The target was a protein-glutamate methylesterase/protein-glutamine glutaminase from Methanomicrobia, possibly a single domain of it: MTKVETKTVMIVDDEPDVLDTVAQILVTNGYKTIEAKDGQECLDRLREEIPDIILLDIMMPGLTTEEILRAIEKDNRLSGVKIIFLTAIHMPEAEEGGLLASKQVVDFIEKPFTIRRMINAIEKAICCFQILNVSRI

The starting design was a 69-residue minibinder: PEPFLEFYRRYYREFQLFILRNMSSEEDEERAERAIAEFHSIMTRVRNGEMSEEDAKEALDELLEELKQ

The site on the target comprised a helix bearing D17, V18, T21, V22 and I25, a stretch running from E110 through a loop to I115 and R116, and loop residues E15, M59, A88 and I89. The binder faced it with its first two helices.

All structures and effects on binding described here came from a prediction model, and none was measured at the bench. Each candidate was made from the incumbent, the best design so far, and compared with it. Residues are the binder's unless marked as the target's.

## Candidate 1

Here R13→K/M23→I kept predicted binding steady. R13 had formed salt bridges with target E15 and D17, whereas lysine held only the second. I23 grazed target I115. The starting design remained the incumbent.

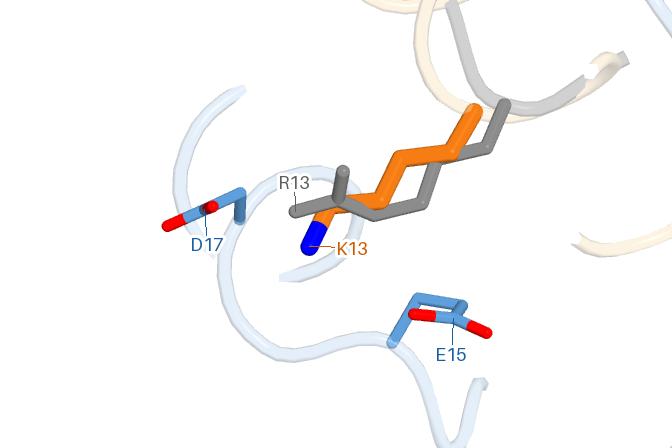
R13→K beside target E15 and D17, with the old side chain gray, the new one orange and target residues blue. Here and below, any dashes link polar atoms that lie close in one sampled model; the text follows the consensus of the predictions, so the two can differ.

## Candidate 2

L5→Q/Y8→H/I19→V/L20→I was predicted to make a worse binder. Y8 had hydrogen-bonded to the target backbone at both A88 and K111. The shorter histidine kept only the latter bond, and both it and F4 lost packing against target I89. That may have outweighed the added contact of I20 with target I115.

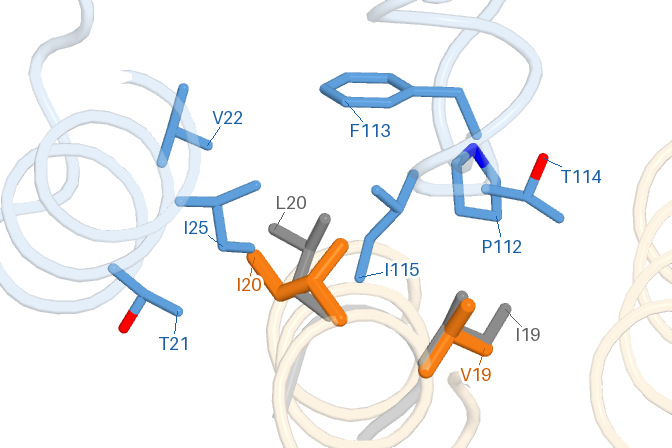
L20→I and I19→V near target T21, I25, T114 and I115.

## Candidate 3

With E2→F/R9→Q/Y12→F/Q16→D in place, predicted binding fell sharply. Aspartate kept the hydrogen bond from position 16 to the backbone of target F113 but, being shorter, stopped packing against that residue and target V18. Q9 made no stable contact, and F12 lacked the hydroxyl to bond with target K111. Any of these losses could have contributed.

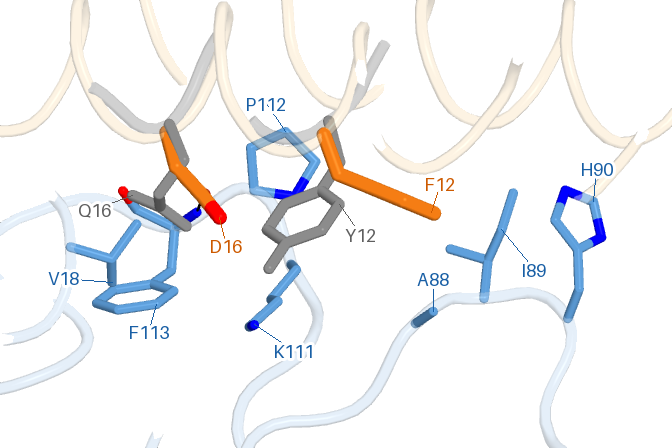
Y12→F and Q16→D with target V18, A88 and K111 to F113.

## Candidate 4

The short version for Q16→V/E33→S: much worse predicted binding. Valine still lay against target P112 and F113, but its side chain could not hydrogen-bond to their backbone. Position 33 only brushed target T114 before and after, so the missing glutamine amide was the likelier cause.

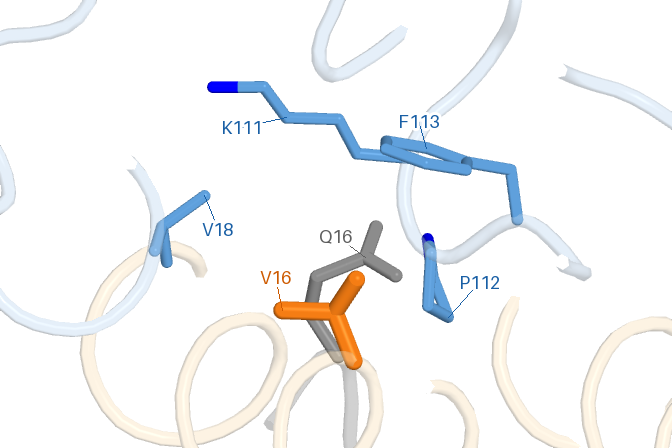
Q16→V among target V18, K111, P112 and F113.

## Candidate 5

Here Y12→V/L20→F left modelled binding about the same. L20 had touched target T21 and I25, and the larger ring also reached target V22, F113 and I115. V12 gave up the hydrogen bond to target K111, and R9 its salt bridge to target D14, so gains and losses may have cancelled.

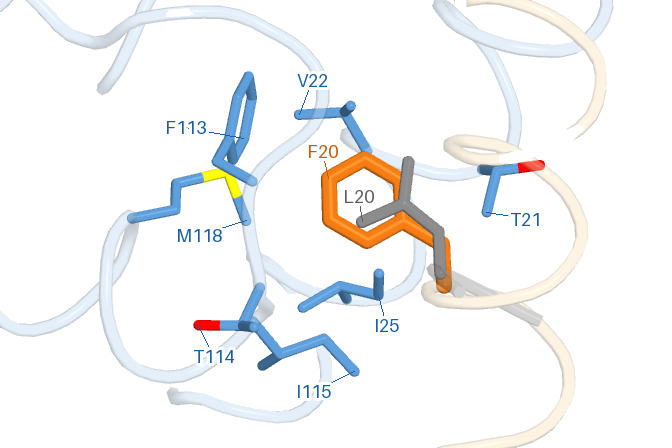
L20→F amid target T21, V22, I25, F113 and I115.

## Candidate 6

E29→N/H40→R was predicted to make a better binder, and became the incumbent. H40 had rested against target E110 and bonded to the backbone of target K111. Arginine, longer and positively charged, formed a salt bridge with that glutamate and bonded to the target backbone at E110 and P112. N29 traded a salt bridge with target R116 for a hydrogen bond to target T114. Either edit could have supplied the gain.

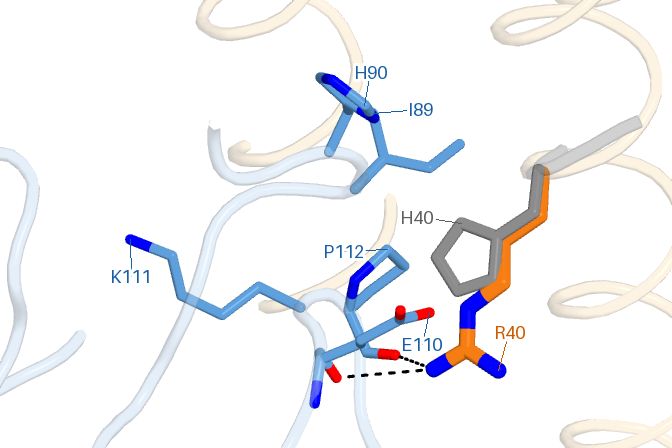
H40→R beside target I89, E110, K111 and P112.

## Candidate 7

With Q16→Y/L17→V/A32→G/R47→L in place, computed binding dropped steeply. The binder could not be placed reliably, leaving no new contacts to interpret. Q16 had bonded to target F113 and L17 had covered target D17 and V18, so disturbing that pair was one possible cause.

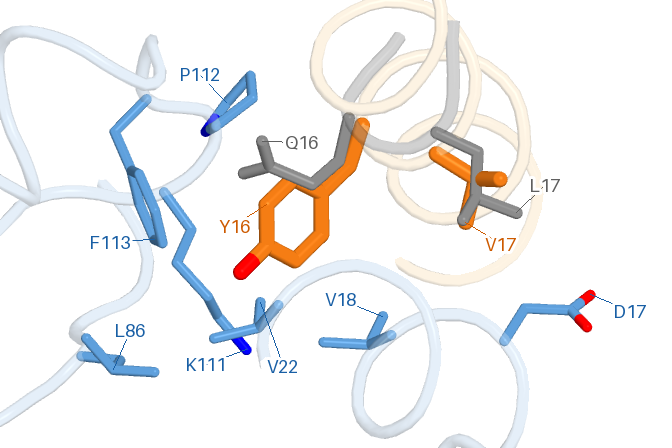
Q16→Y and L17→V with target D17, V18, P112 and F113.

## Candidate 8

For M23→F/F39→L, the prediction was weaker binding. Position 23 stayed at the fringe of target I115, and L39 still met target P112, while R9 lost its bond to the backbone of target M59. Aromatic rings stack well on proline, which might favor F39, but the contacts did not settle it.

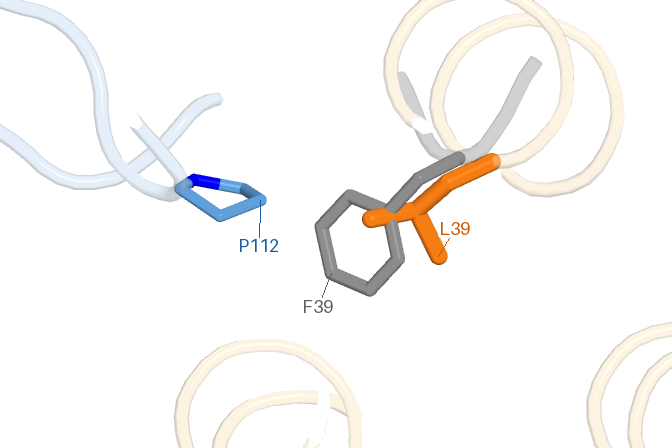
F39→L next to target P112.

## Candidate 9

Here Q16→F/L20→Y/R40→I/R47→L greatly lowered predicted binding, and no dependable model of the complex emerged. The edits removed the side chains through which Q16 and R40 had bonded to the target backbone, along with the charge paired with target E110, plausibly releasing two anchors at once.

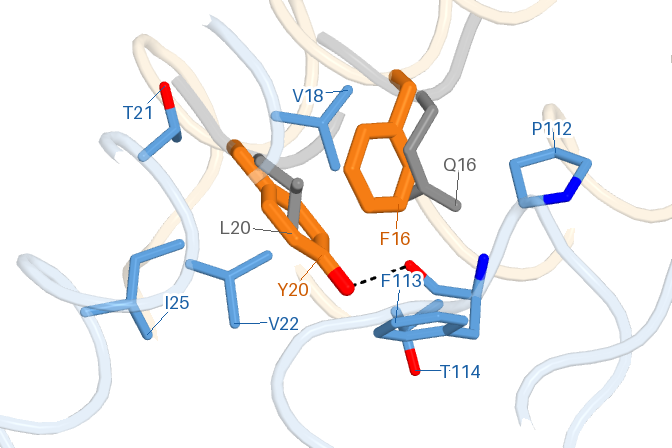
L20→Y and Q16→F with target V18, T21, I25, P112 and F113.

## Candidate 10

Y12→N/Q16→E/S24→G/N29→A came out as a worse binder in the model. E16 preserved the backbone bond to target F113, and N12 still touched target K111 but no longer the adjacent proline. A29 lost the hydrogen bond to target T114. The smaller side chains, or a charge in the packed position 16, may have been responsible.

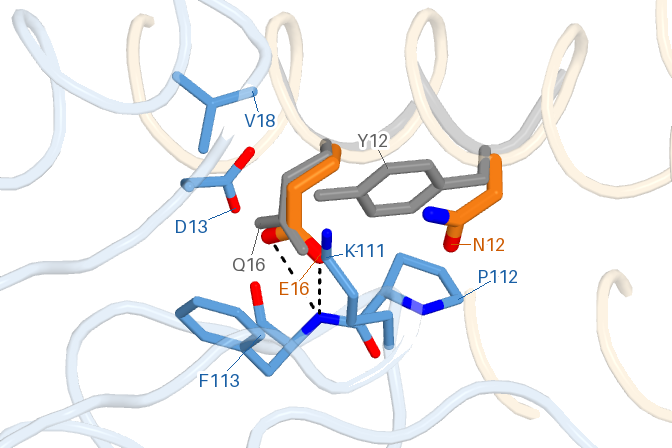
Q16→E and Y12→N near target K111, P112 and F113.

## Candidate 11

With R21→A/N29→E in place, expected binding fell. R21 had only skimmed target D17 and T21, and the restored glutamate kept the contacts of N29 with target T114 and R116. E33 did lose its hold on target T114, but the edited residues' own contacts explained little.

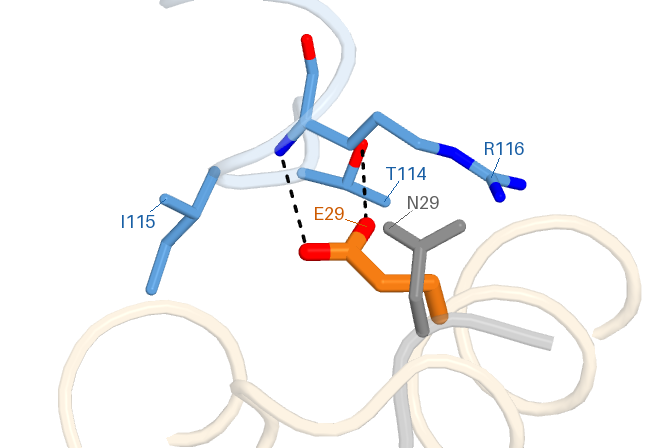
N29→E beside target T114, I115 and R116.

## Candidate 12

The short version for R9→M/S24→H/E26→G/E30→D: better predicted binding, and all four edits were carried forward. M9 stayed against target M59 without arginine's backbone bond. H24 packed against target I25 and I115, where serine had scarcely reached, and D30 took over from E26 in pairing with target R116. L20 also gained target V22. Fuller coverage of this hydrophobic patch was a plausible reason, though no edit was isolated.

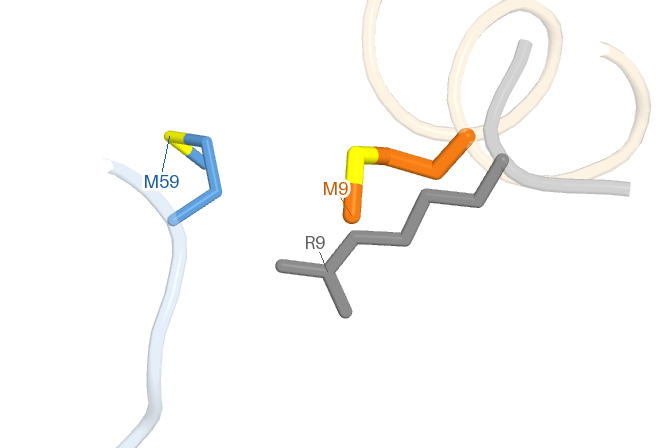
R9→M next to target M59.

## Candidate 13

Here Y12→E/D30→E held computed binding level, and the incumbent stayed. E12 replaced a hydrogen bond to target K111 with a salt bridge, while E30 kept the one to target R116. The new charge pair brought no evident gain, perhaps because such pairs must compete with water.

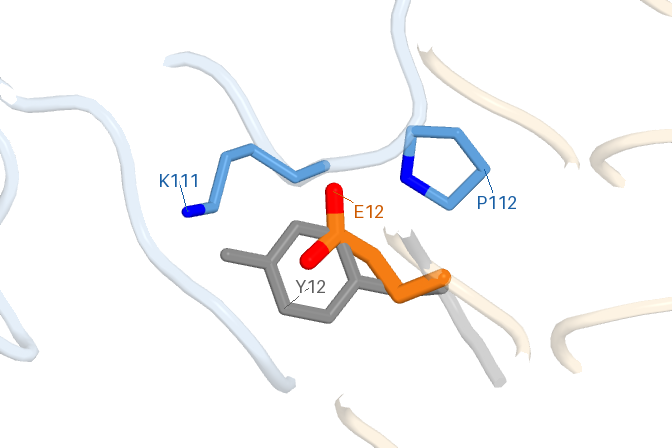
Y12→E beside target K111 and P112.

## Candidate 14

F4→N/M9→Y/Q16→F/R40→Y was predicted to make a far worse binder. F16 touched target V18 and K111 through F113 but forfeited the backbone hydrogen bond. Y40 lost the salt bridge to target E110, and Y8 its bond to target K111. Broader packing apparently could not replace these polar contacts.

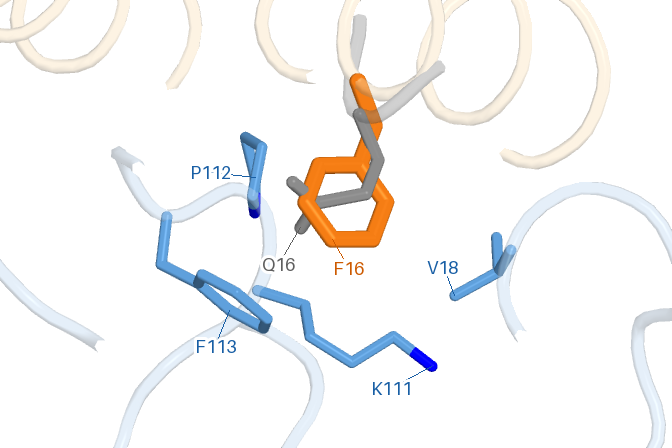
Q16→F among target V18, K111, P112 and F113.

## Candidate 15

With Y12→M/E50→Q/E53→A/D61→R in place, predicted binding rose, giving a new incumbent. Flexible, nonpolar M12 lay against target K111 and P112, dispensing with tyrosine's hydrogen bond. R13 regained a salt bridge to target E15, and R40 a backbone bond to target P112. The other edited positions made no lasting target contact, but they made the binder less negative, so methionine could not take sole credit.

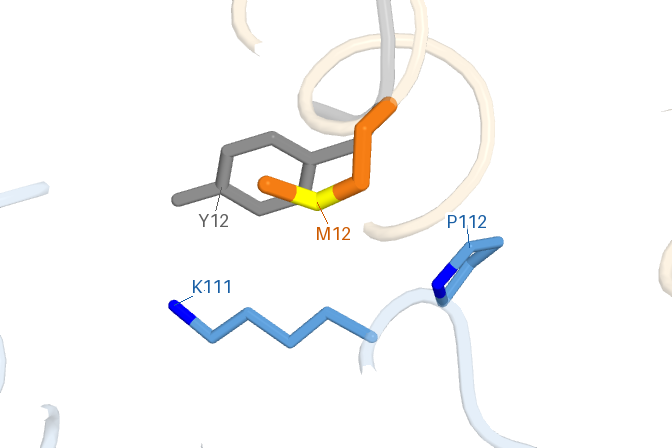
Y12→M beside target K111 and P112.

## Candidate 16

For M9→R/Q16→E/N29→Q/F39→Q, the prediction was much weaker binding. R9 lost the contact methionine now made with target A88, and Q39 hardly reached target P112. E16 still bonded to target F113, but Y8 and R40 each lost a backbone bond along the same loop, suggesting a generally loosened grip.

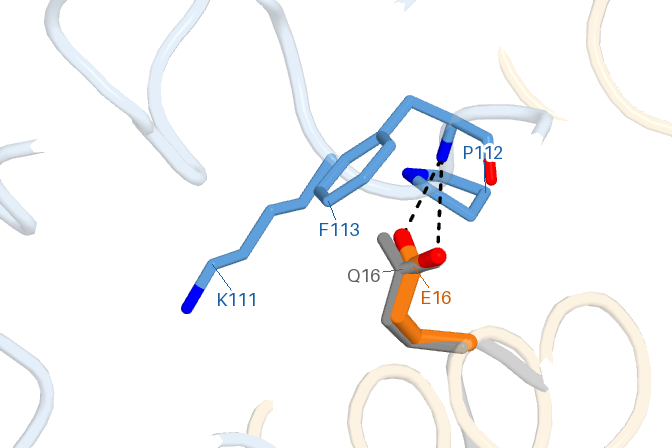
Q16→E with target K111, P112 and F113.

## Candidate 17

Here D28→Q/N29→Q/A32→G/A37→E left predicted binding essentially unchanged, and was not kept. Q29 retained the backbone bond to target R116 and exchanged the one to target I115 for packing. The other positions had little or no contact with the target.

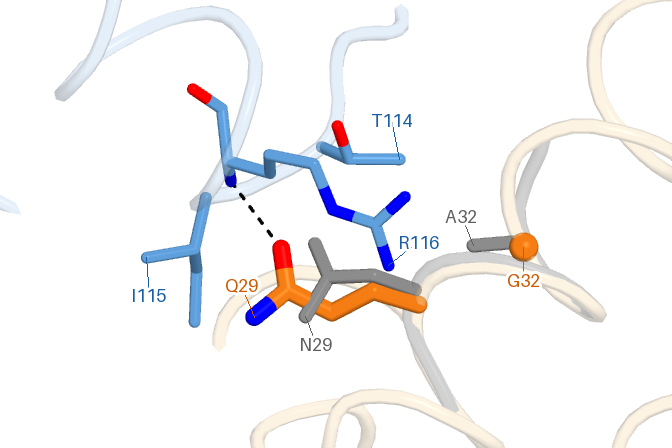
N29→Q and A32→G near target T114, I115 and R116.

## The resulting design

Candidate 15 was the best overall, predicted to bind far better than the start, with a confidently modelled interface. It combined the edits of candidates 6, 12 and 15: PEPFLEFYMRYMREFQLFILRNMHSGEDNDRAERAIAEFRSIMTRVRNGQMSAEDAKEALRELLEELKQ

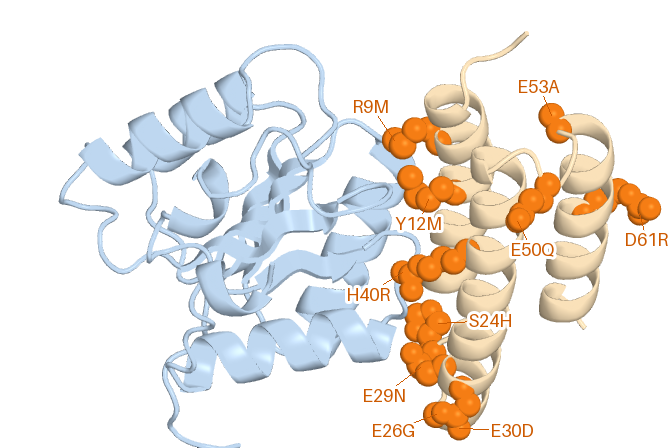
The final complex, with the target pale blue, the binder pale orange and side chains that differ from the start as orange spheres.

## What the target wanted

The predictions favored hydrogen bonds to the target backbone between E110 and R116, supplied by the binder's Y8, Q16, N29 and R40. Glutamine at 16 had the strongest support: every candidate replacing it fared worse, although each carried other edits. Arginine at 40 also paired with target E110, and position 29 accepted either asparagine or glutamine.

Around those bonds, the favored design enclosed target P112 with nonpolar M12, F15, I36 and F39, and covered target V18, V22, I25 and I115 with L17, L20 and H24. Its charges complemented the site, with R13 and R21 facing target E15 and D17, and D30 and E33 facing target R116. Position 12 tolerated quite different side chains.

The predictions argued against acidic, branched or aromatic replacements for Q16 and, less cleanly, against giving up Y8, F39 or R40. Extra packing was not favored when it cost those backbone bonds.